# Exploring a minibinder for a Polaribacter HPt domain

The target is an HPt domain-containing protein from Polaribacter.

Target sequence: MQIENILTSEVVDLTSLKSFFSSDKDSLIQLVTVYLSDTKPRLALLKKSMDNVNYEEVRSICHFLKSSLGLMGVSCLEEITSLEKRAQNLDPEPIINERLQPITKVLDESIVEYQRILDQLQAL

Starting binder sequence: MKILIKALKIVLEQAKDKDDEKDLIDWAIYVYRKNEGLEPDPTDEDREEAEKLYNEIKEEIRNQ

Structure prediction before any mutation:
Amino acid sequence: MQIENILTSEVVDLTSLKSFFSSDKDSLIQLVTVYLSDTKPRLALLKKSMDNVNYEEVRSICHFLKSSLGLMGVSCLEEITSLEKRAQNLDPEPIINERLQPITKVLDESIVEYQRILDQLQAL
Amino acid sequence: MKILIKALKIVLEQAKDKDDEKDLIDWAIYVYRKNEGLEPDPTDEDREEAEKLYNEIKEEIRNQ
């Protein structure tokens, strides 16, 4: 199976990764590994905040994830930027919770997709 | 350095403005440093070097 075929997804936009990494399995494995190792624990913390919002933690995670989500083609940059601002402004918990729902869903889906990609790359 | 160059090419493709570009370059350095087993937070020296490399990439693509 070719790397270009592994880099196929309806969930994440792999256009840039295909363009720049399709001949470099090792770098691609490292990039996806970093994304998963950074995002999984942070998603767990965001989900925990849905029960009792930790404003600084939500703000900090949103700030951290903005760059990685863009680079990895995960489509929630506008949502996460807005949530960062709302958490910084200490918006009411119901508003934060409402904004967390779609973000956590997109992050979950991206993690599943990138885990599949990683498994397939490592089998090569 | 290979992964840094490729990450910076993605930055060039995706950056919306100069503030966004700065944040994305910091991410590219972070990925490189974490991949090298270094303390992942970028240093000022890393930023200077990455900016130089990023500008070289821009010129290379412009001349294609």

Every structure and binding effect here is a computer prediction, not a measurement.

## Step 1: Position 6

Q: Does K to L at binder position 6 weaken the interaction with the target?

A: No, the predicted interaction is essentially unaffected. K6, in the binder's first helix, forms a salt bridge with target D24, hydrogen bonds to the backbone of F20 and rests against F21. Leucine gives up the polar bonds but lies against all three residues, so nonpolar contact may make up the difference. The starting design remains the incumbent, the best so far.

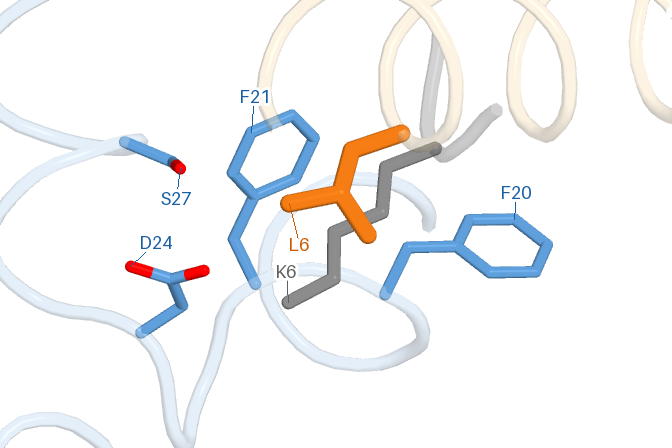
K to L at binder position 6, with the old side chain in gray, the new one in orange, and target F20, F21, D24 and S27 in blue. Here and below, any dashes link polar atoms that lie close in one sampled model; a bond that most other predictions lack is treated as absent in the text.

## Step 2: Position 13

Q: I'm worried E to Q at position 13 might wreck binding. Should I be?

A: No, it seems to leave predicted binding alone. Binder E13, in the first helix, hydrogen bonds to target S16. Glutamine has a similar reach without the charge, but the variant has no reliable pose, so we cannot tell whether that bond survives. E13 stays.

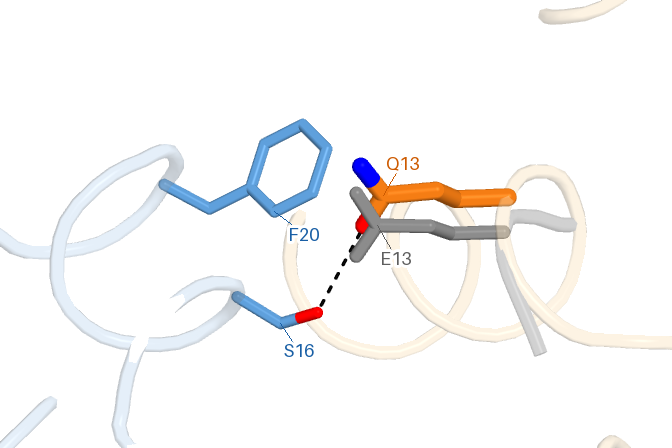
E to Q at binder position 13, beside target S16 and F20.

## Step 3: Position 14

Q: Does Q to S at position 14 strengthen binding to the target?

A: No, computed binding stays about the same. Binder Q14 also hydrogen bonds to target S16. Serine is polar but much shorter, and its placement is too uncertain to interpret. The tie hints that glutamine's length is not essential. The incumbent is unchanged.

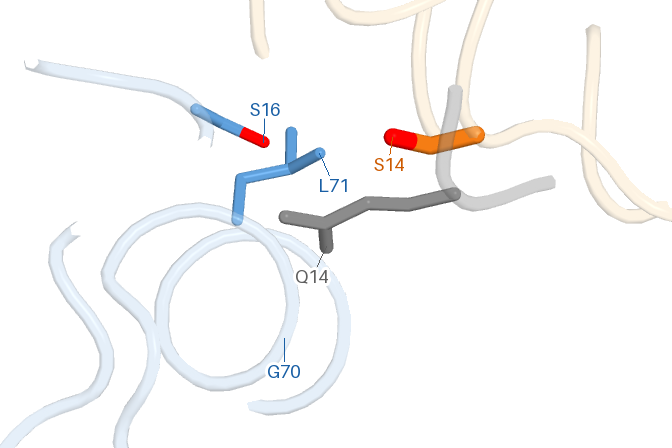
Q to S at binder position 14, near target S16, G70 and L71.

## Step 4: Position 13

Q: Weaker or stronger: the binder with E to D at position 13?

A: Neither, according to the prediction. Aspartate keeps the charge but has less reach toward target S16, and again the pose is uncertain. Since neither shortening nor neutralizing E13 matters much, its hydrogen bond may be a minor contribution. E13 is retained.

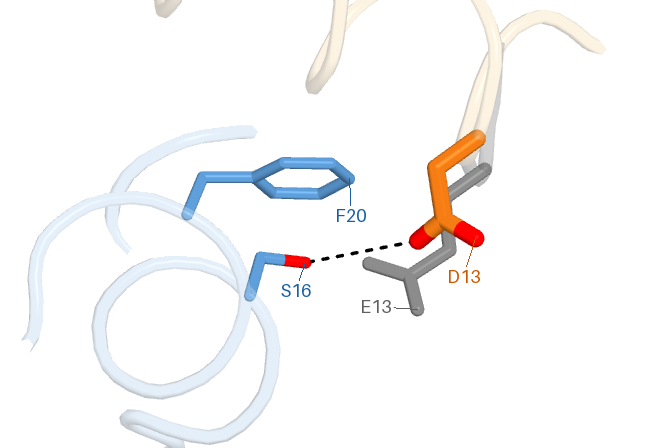
E to D at binder position 13, with target S16 and F20.

## Step 5: Position 2

Q: Would the variant with K to Q at position 2 bind more weakly than the incumbent, or more strongly?

A: Probably neither; the predictions are roughly equal. Binder K2, at the start of the first helix, forms a salt bridge with D24 in a target loop. Neutral glutamine cannot do that, though the model does not settle what it does instead. Perhaps binder K6, which also pairs with D24, is enough. K2 stays.

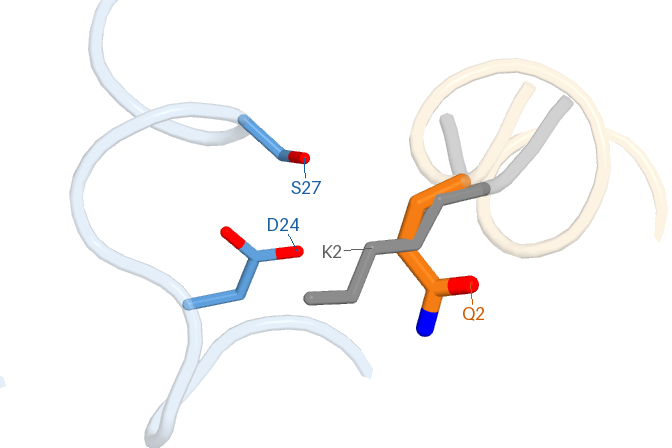
K to Q at binder position 2, near target D24 and S27.

## Step 6: Position 34

Q: Does K to A at position 34 weaken the interaction?

A: Yes, it is predicted to weaken it. Binder K34, in the second helix, lays its carbon chain against target V34, hydrogen bonds to S37 and forms a salt bridge with D38. Alanine has neither the reach nor the charge for this. That is a plausible cause, although the variant gives no dependable pose to check. K34 is kept.

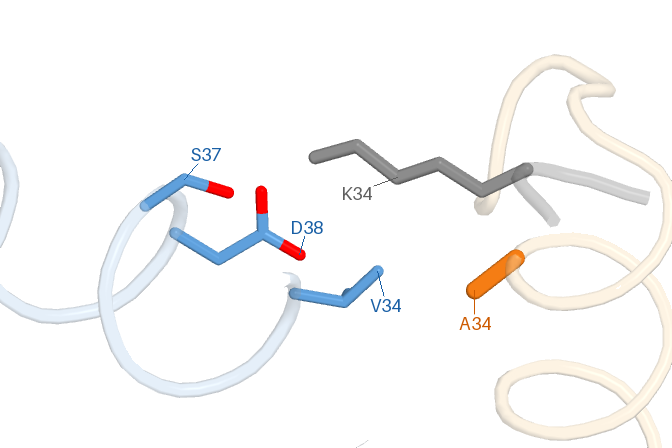
K to A at binder position 34, facing target V34, S37 and D38.

## Step 7: Position 35

Q: Should I worry that N to V at position 35 might wreck binding?

A: No, it is expected to enhance it. Binder N35, in the second helix, rests against target Q30, and valine does the same, so the contacts do not explain the gain. Possibly a nonpolar side chain is easier to cover than an amide with no hydrogen bond to the target. The V35 design becomes the incumbent.

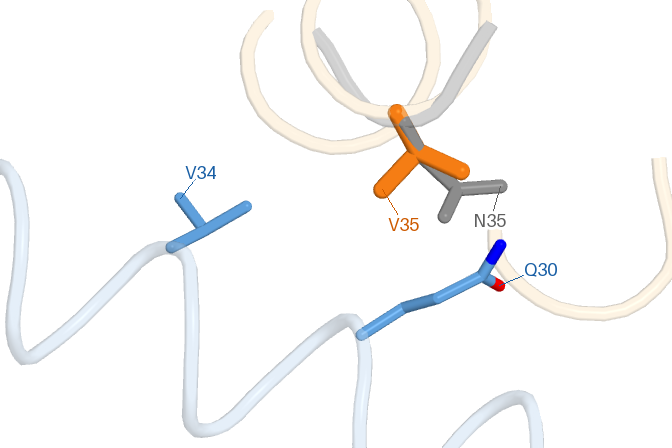
N to V at binder position 35, next to target Q30 and V34.

## Step 8: Position 7

Q: Does A to W at position 7 strengthen binding?

A: No, modelled binding gets weaker. Binder A7, in the first helix, only grazes target F21. Tryptophan presses against both F21 and L31, but its neighbors lose out: binder I3 parts from target L31, K9 from F20, and I10 from S16. The large ring probably nudges the helix out of place. A7 stays.

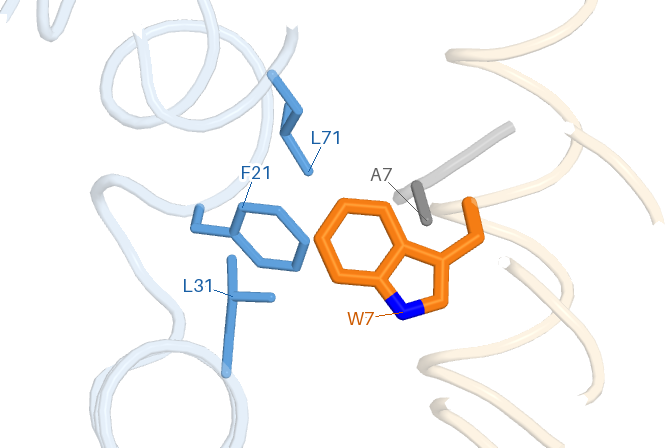
A to W at binder position 7, among target F21, L31 and L71.

## Step 9: Position 27

Q: Weaker or stronger: the binder with W to Y at position 27?

A: Stronger, by a large predicted margin. In the incumbent, W27 extends from the second helix to target L31, S67, S68, L71 and M72. Tyrosine keeps S67, S68 and L71 but lets go of L31 and M72, while binder L24 loses touch with target L71. These losses do not explain the gain; a smaller aromatic ring may simply sit more comfortably here. Y27 joins V35 in the new incumbent.

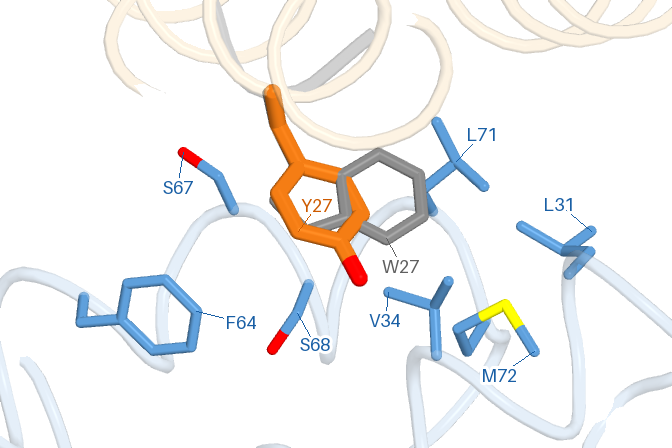
W to Y at binder position 27, surrounded by target L31, F64, S67, S68, L71 and M72.

## Step 10: Position 27

Q: Would the variant with Y to V at position 27 bind more weakly than the incumbent, or more strongly?

A: Much more weakly, the prediction says. Valine still touches target S67 and S68 but no longer reaches L71. Binder D23 also loses its backbone hydrogen bond to S67, while binder Q14 gains a bond to the backbone of target G70. A short, branched side chain probably leaves empty space that the flat ring filled. Y27 is kept.

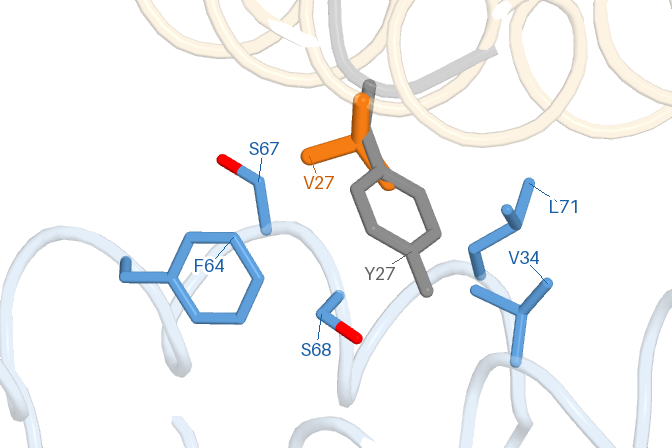
Y to V at binder position 27, with target F64, S67, S68 and L71.

## Step 11: Position 27

Q: Does Y to H at position 27 weaken the interaction?

A: No, the computed interaction is about the same. Histidine keeps tyrosine's contacts with target S67, S68 and L71, and also meets F64. Elsewhere, binder L24 picks up target G70 and binder V31 loses target L31. Together, the variants suggest that this site prefers a single aromatic ring, with tryptophan too bulky and valine too short. The tie leaves Y27 in place.

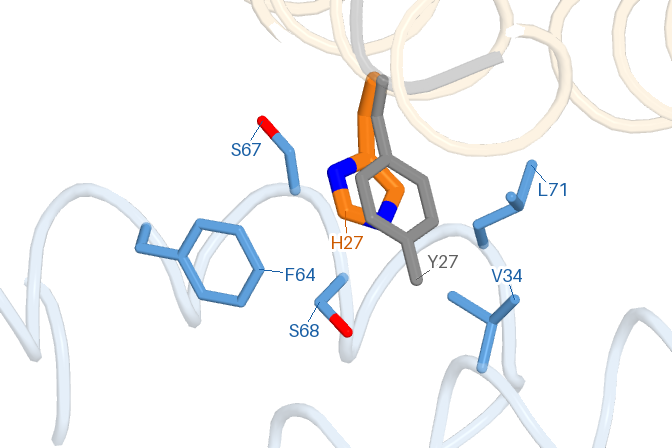
Y to H at binder position 27, beside target F64, S67, S68 and L71.

## Step 12: Position 30

Q: I'm worried Y to R at position 30 might ruin binding. Should I be?

A: No, predicted binding hardly moves. Binder Y30, in the second helix, hydrogen bonds to target D38 and leans on F64. Arginine keeps the F64 contact and forms a salt bridge with D38, but it also brings a positive charge close to target R42. Attraction and repulsion may roughly cancel. The incumbent stands.

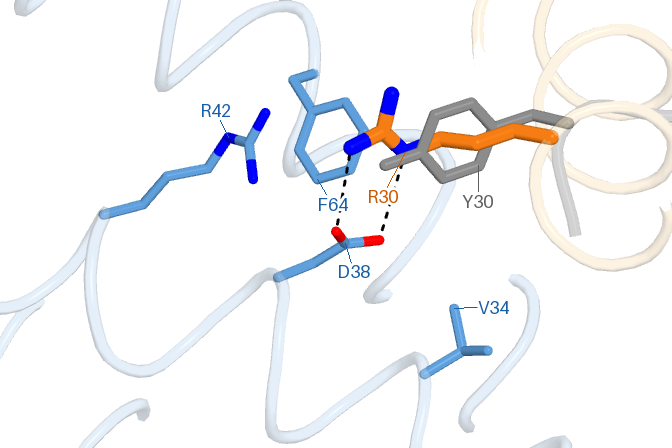
Y to R at binder position 30, near target D38, R42 and F64.

## Step 13: Position 30

Q: Does Y to W at position 30 strengthen binding?

A: Yes, the model predicts stronger binding. Like tyrosine, tryptophan hydrogen bonds to target D38 and sits against both D38 and F64. Unchanged partners cannot account for the gain, but the broader ring may cover them better while its NH supplies the hydrogen bond. W30 joins Y27 and V35 in the incumbent.

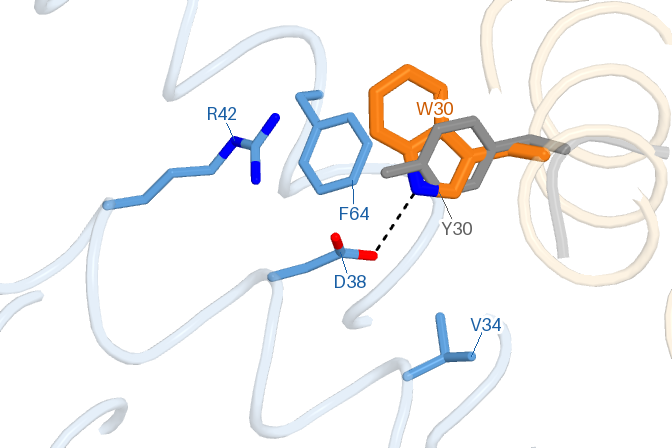
Y to W at binder position 30, with target V34, D38, R42 and F64.

## Step 14: Position 10

Q: Weaker or stronger: the binder with I to V at position 10?

A: Neither, as modelled. Binder I10, in the first helix, nestles among target S16, F20, F21 and L71, a mostly hydrophobic patch. Valine is one carbon smaller yet reaches them all. Binder E13 also gains contact with target F20, and binder L24 with G70 and L71. The patch seems to tolerate a small trim, and I10 stays.

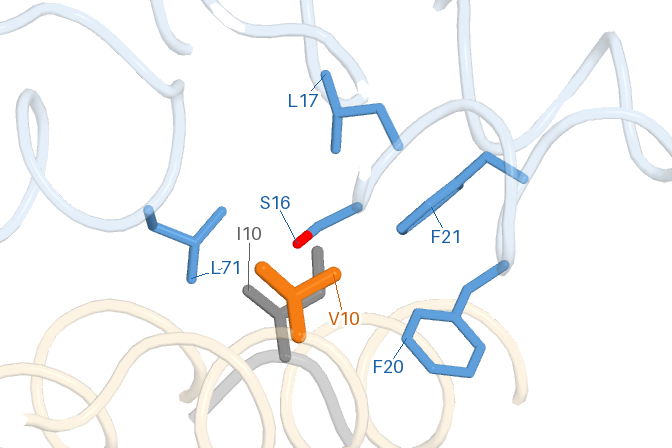
I to V at binder position 10, among target S16, L17, F20, F21 and L71.

## Step 15: Position 10

Q: Would the variant with I to A at position 10 bind more weakly than the incumbent, or more strongly?

A: More weakly, the model suggests. Of isoleucine's partners, alanine keeps only target F20, and binder I3 loses target F21 as well. Binder E13 now meets F20, and binder Q14 touches target L71 and hydrogen bonds to its backbone. These additions apparently cannot make up for an underfilled hydrophobic patch. I10 is retained.

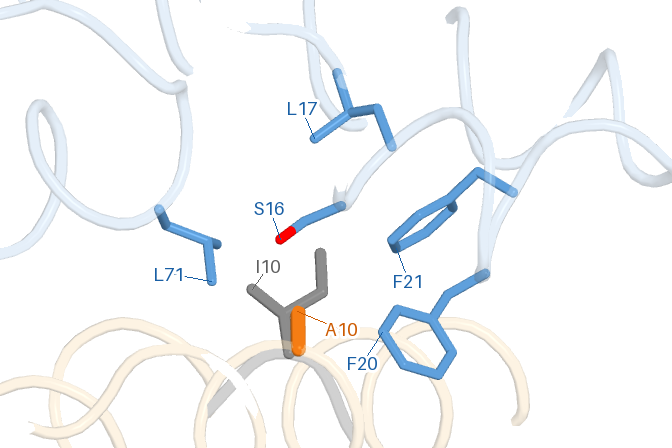
I to A at binder position 10, facing target S16, F20, F21 and L71.

## Step 16: Position 30

Q: Does W to K at position 30 weaken the interaction?

A: Yes, the predicted interaction weakens. Tryptophan engages target D38 and F64, whereas lysine makes no lasting contact with the target. Positive charge alone is apparently not enough beside D38. Tyrosine, arginine and tryptophan all offer a flat group that can lie against F64, which flexible lysine lacks. W30 stays.

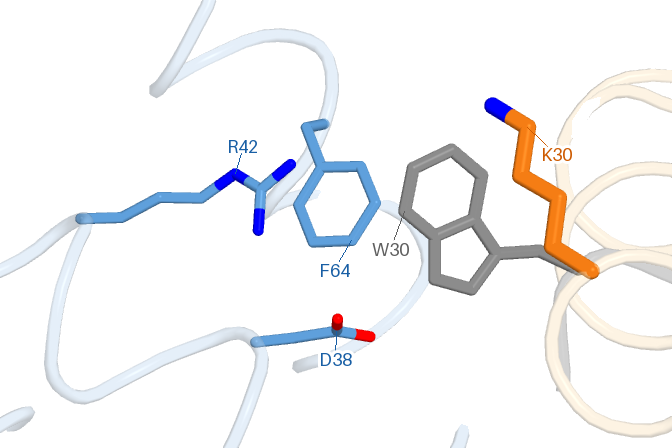
W to K at binder position 30, near target D38, R42 and F64.

## Step 17: Position 6

Q: Should I worry that K to L at position 6 might wreck binding in the current incumbent?

A: No, it again seems to leave predicted binding alone. Leucine keeps lysine's contact with target F21 and D24 but gives up the salt bridge, while binder K2 settles against D24. A tie in both backgrounds suggests that this charge is dispensable, at least with K2 present. K6 remains.

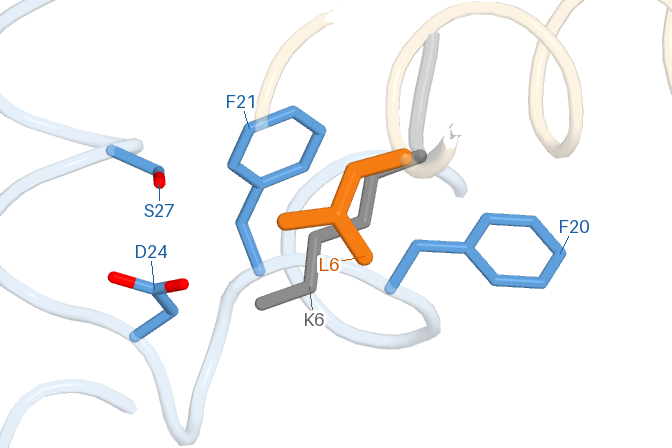
K to L at binder position 6, beside target F20, F21, D24 and S27.

## Step 18: Position 10

Q: Does I to E at position 10 strengthen binding?

A: No, computed binding gets far weaker. Glutamate still touches target S16, F20 and L71, and adds a hydrogen bond to S16, while binder E13 gains contact with F20. However, both position 10 and binder I3 lose target F21. Burying a charge among hydrophobic side chains probably costs much more than the hydrogen bond returns. I10 is kept.

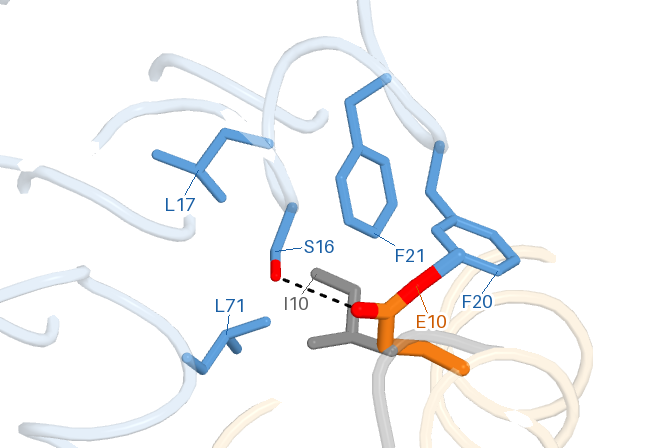
I to E at binder position 10, with target S16, L17, F20, F21 and L71.

## What this target wants

The best design carries three substitutions: W to Y at position 27, Y to W at position 30 and N to V at position 35. It is predicted to bind far better than the starting design, with a confidently modelled interface.

Final binder sequence: MKILIKALKIVLEQAKDKDDEKDLIDYAIWVYRKVEGLEPDPTDEDREEAEKLYNEIKEEIRNQ

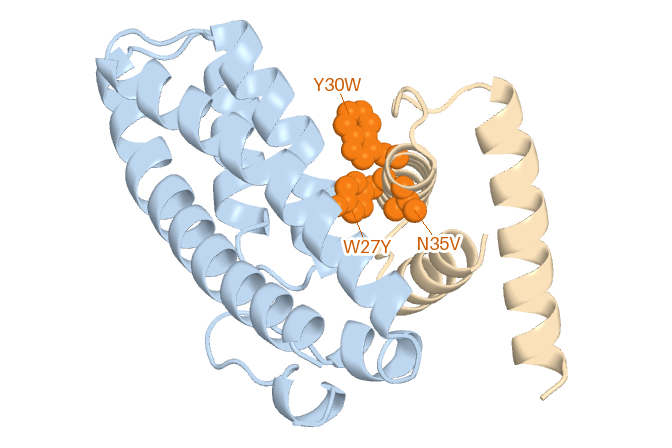
The final complex, with the target in pale blue, the binder in pale orange and the side chains that differ from the start as orange spheres.

On the binder's first helix, the predictions favor a branched hydrophobic residue at position 10, isoleucine or valine, against target F20, F21 and L71. Alanine does worse there, and glutamate far worse. Nearby, position 7 prefers alanine to bulky tryptophan. Positions 2, 6, 13 and 14 tolerate the single substitutions tried, though only position 6 gives poses clear enough to interpret.

On the second helix, they favor a single aromatic ring at position 27, tyrosine or histidine, against target S67, S68 and L71. Tryptophan and valine both fall well short of tyrosine there. Position 30 does best with tryptophan, which covers target F64 and hydrogen bonds to D38, and lysine is a poor replacement. Lysine does suit position 34, where it reaches target S37 and D38 as alanine cannot, and position 35 prefers valine to asparagine beside target Q30. Overall, the predictions favor side chains sized to each site, and disfavor crowding, unfilled space and charge in the hydrophobic patch.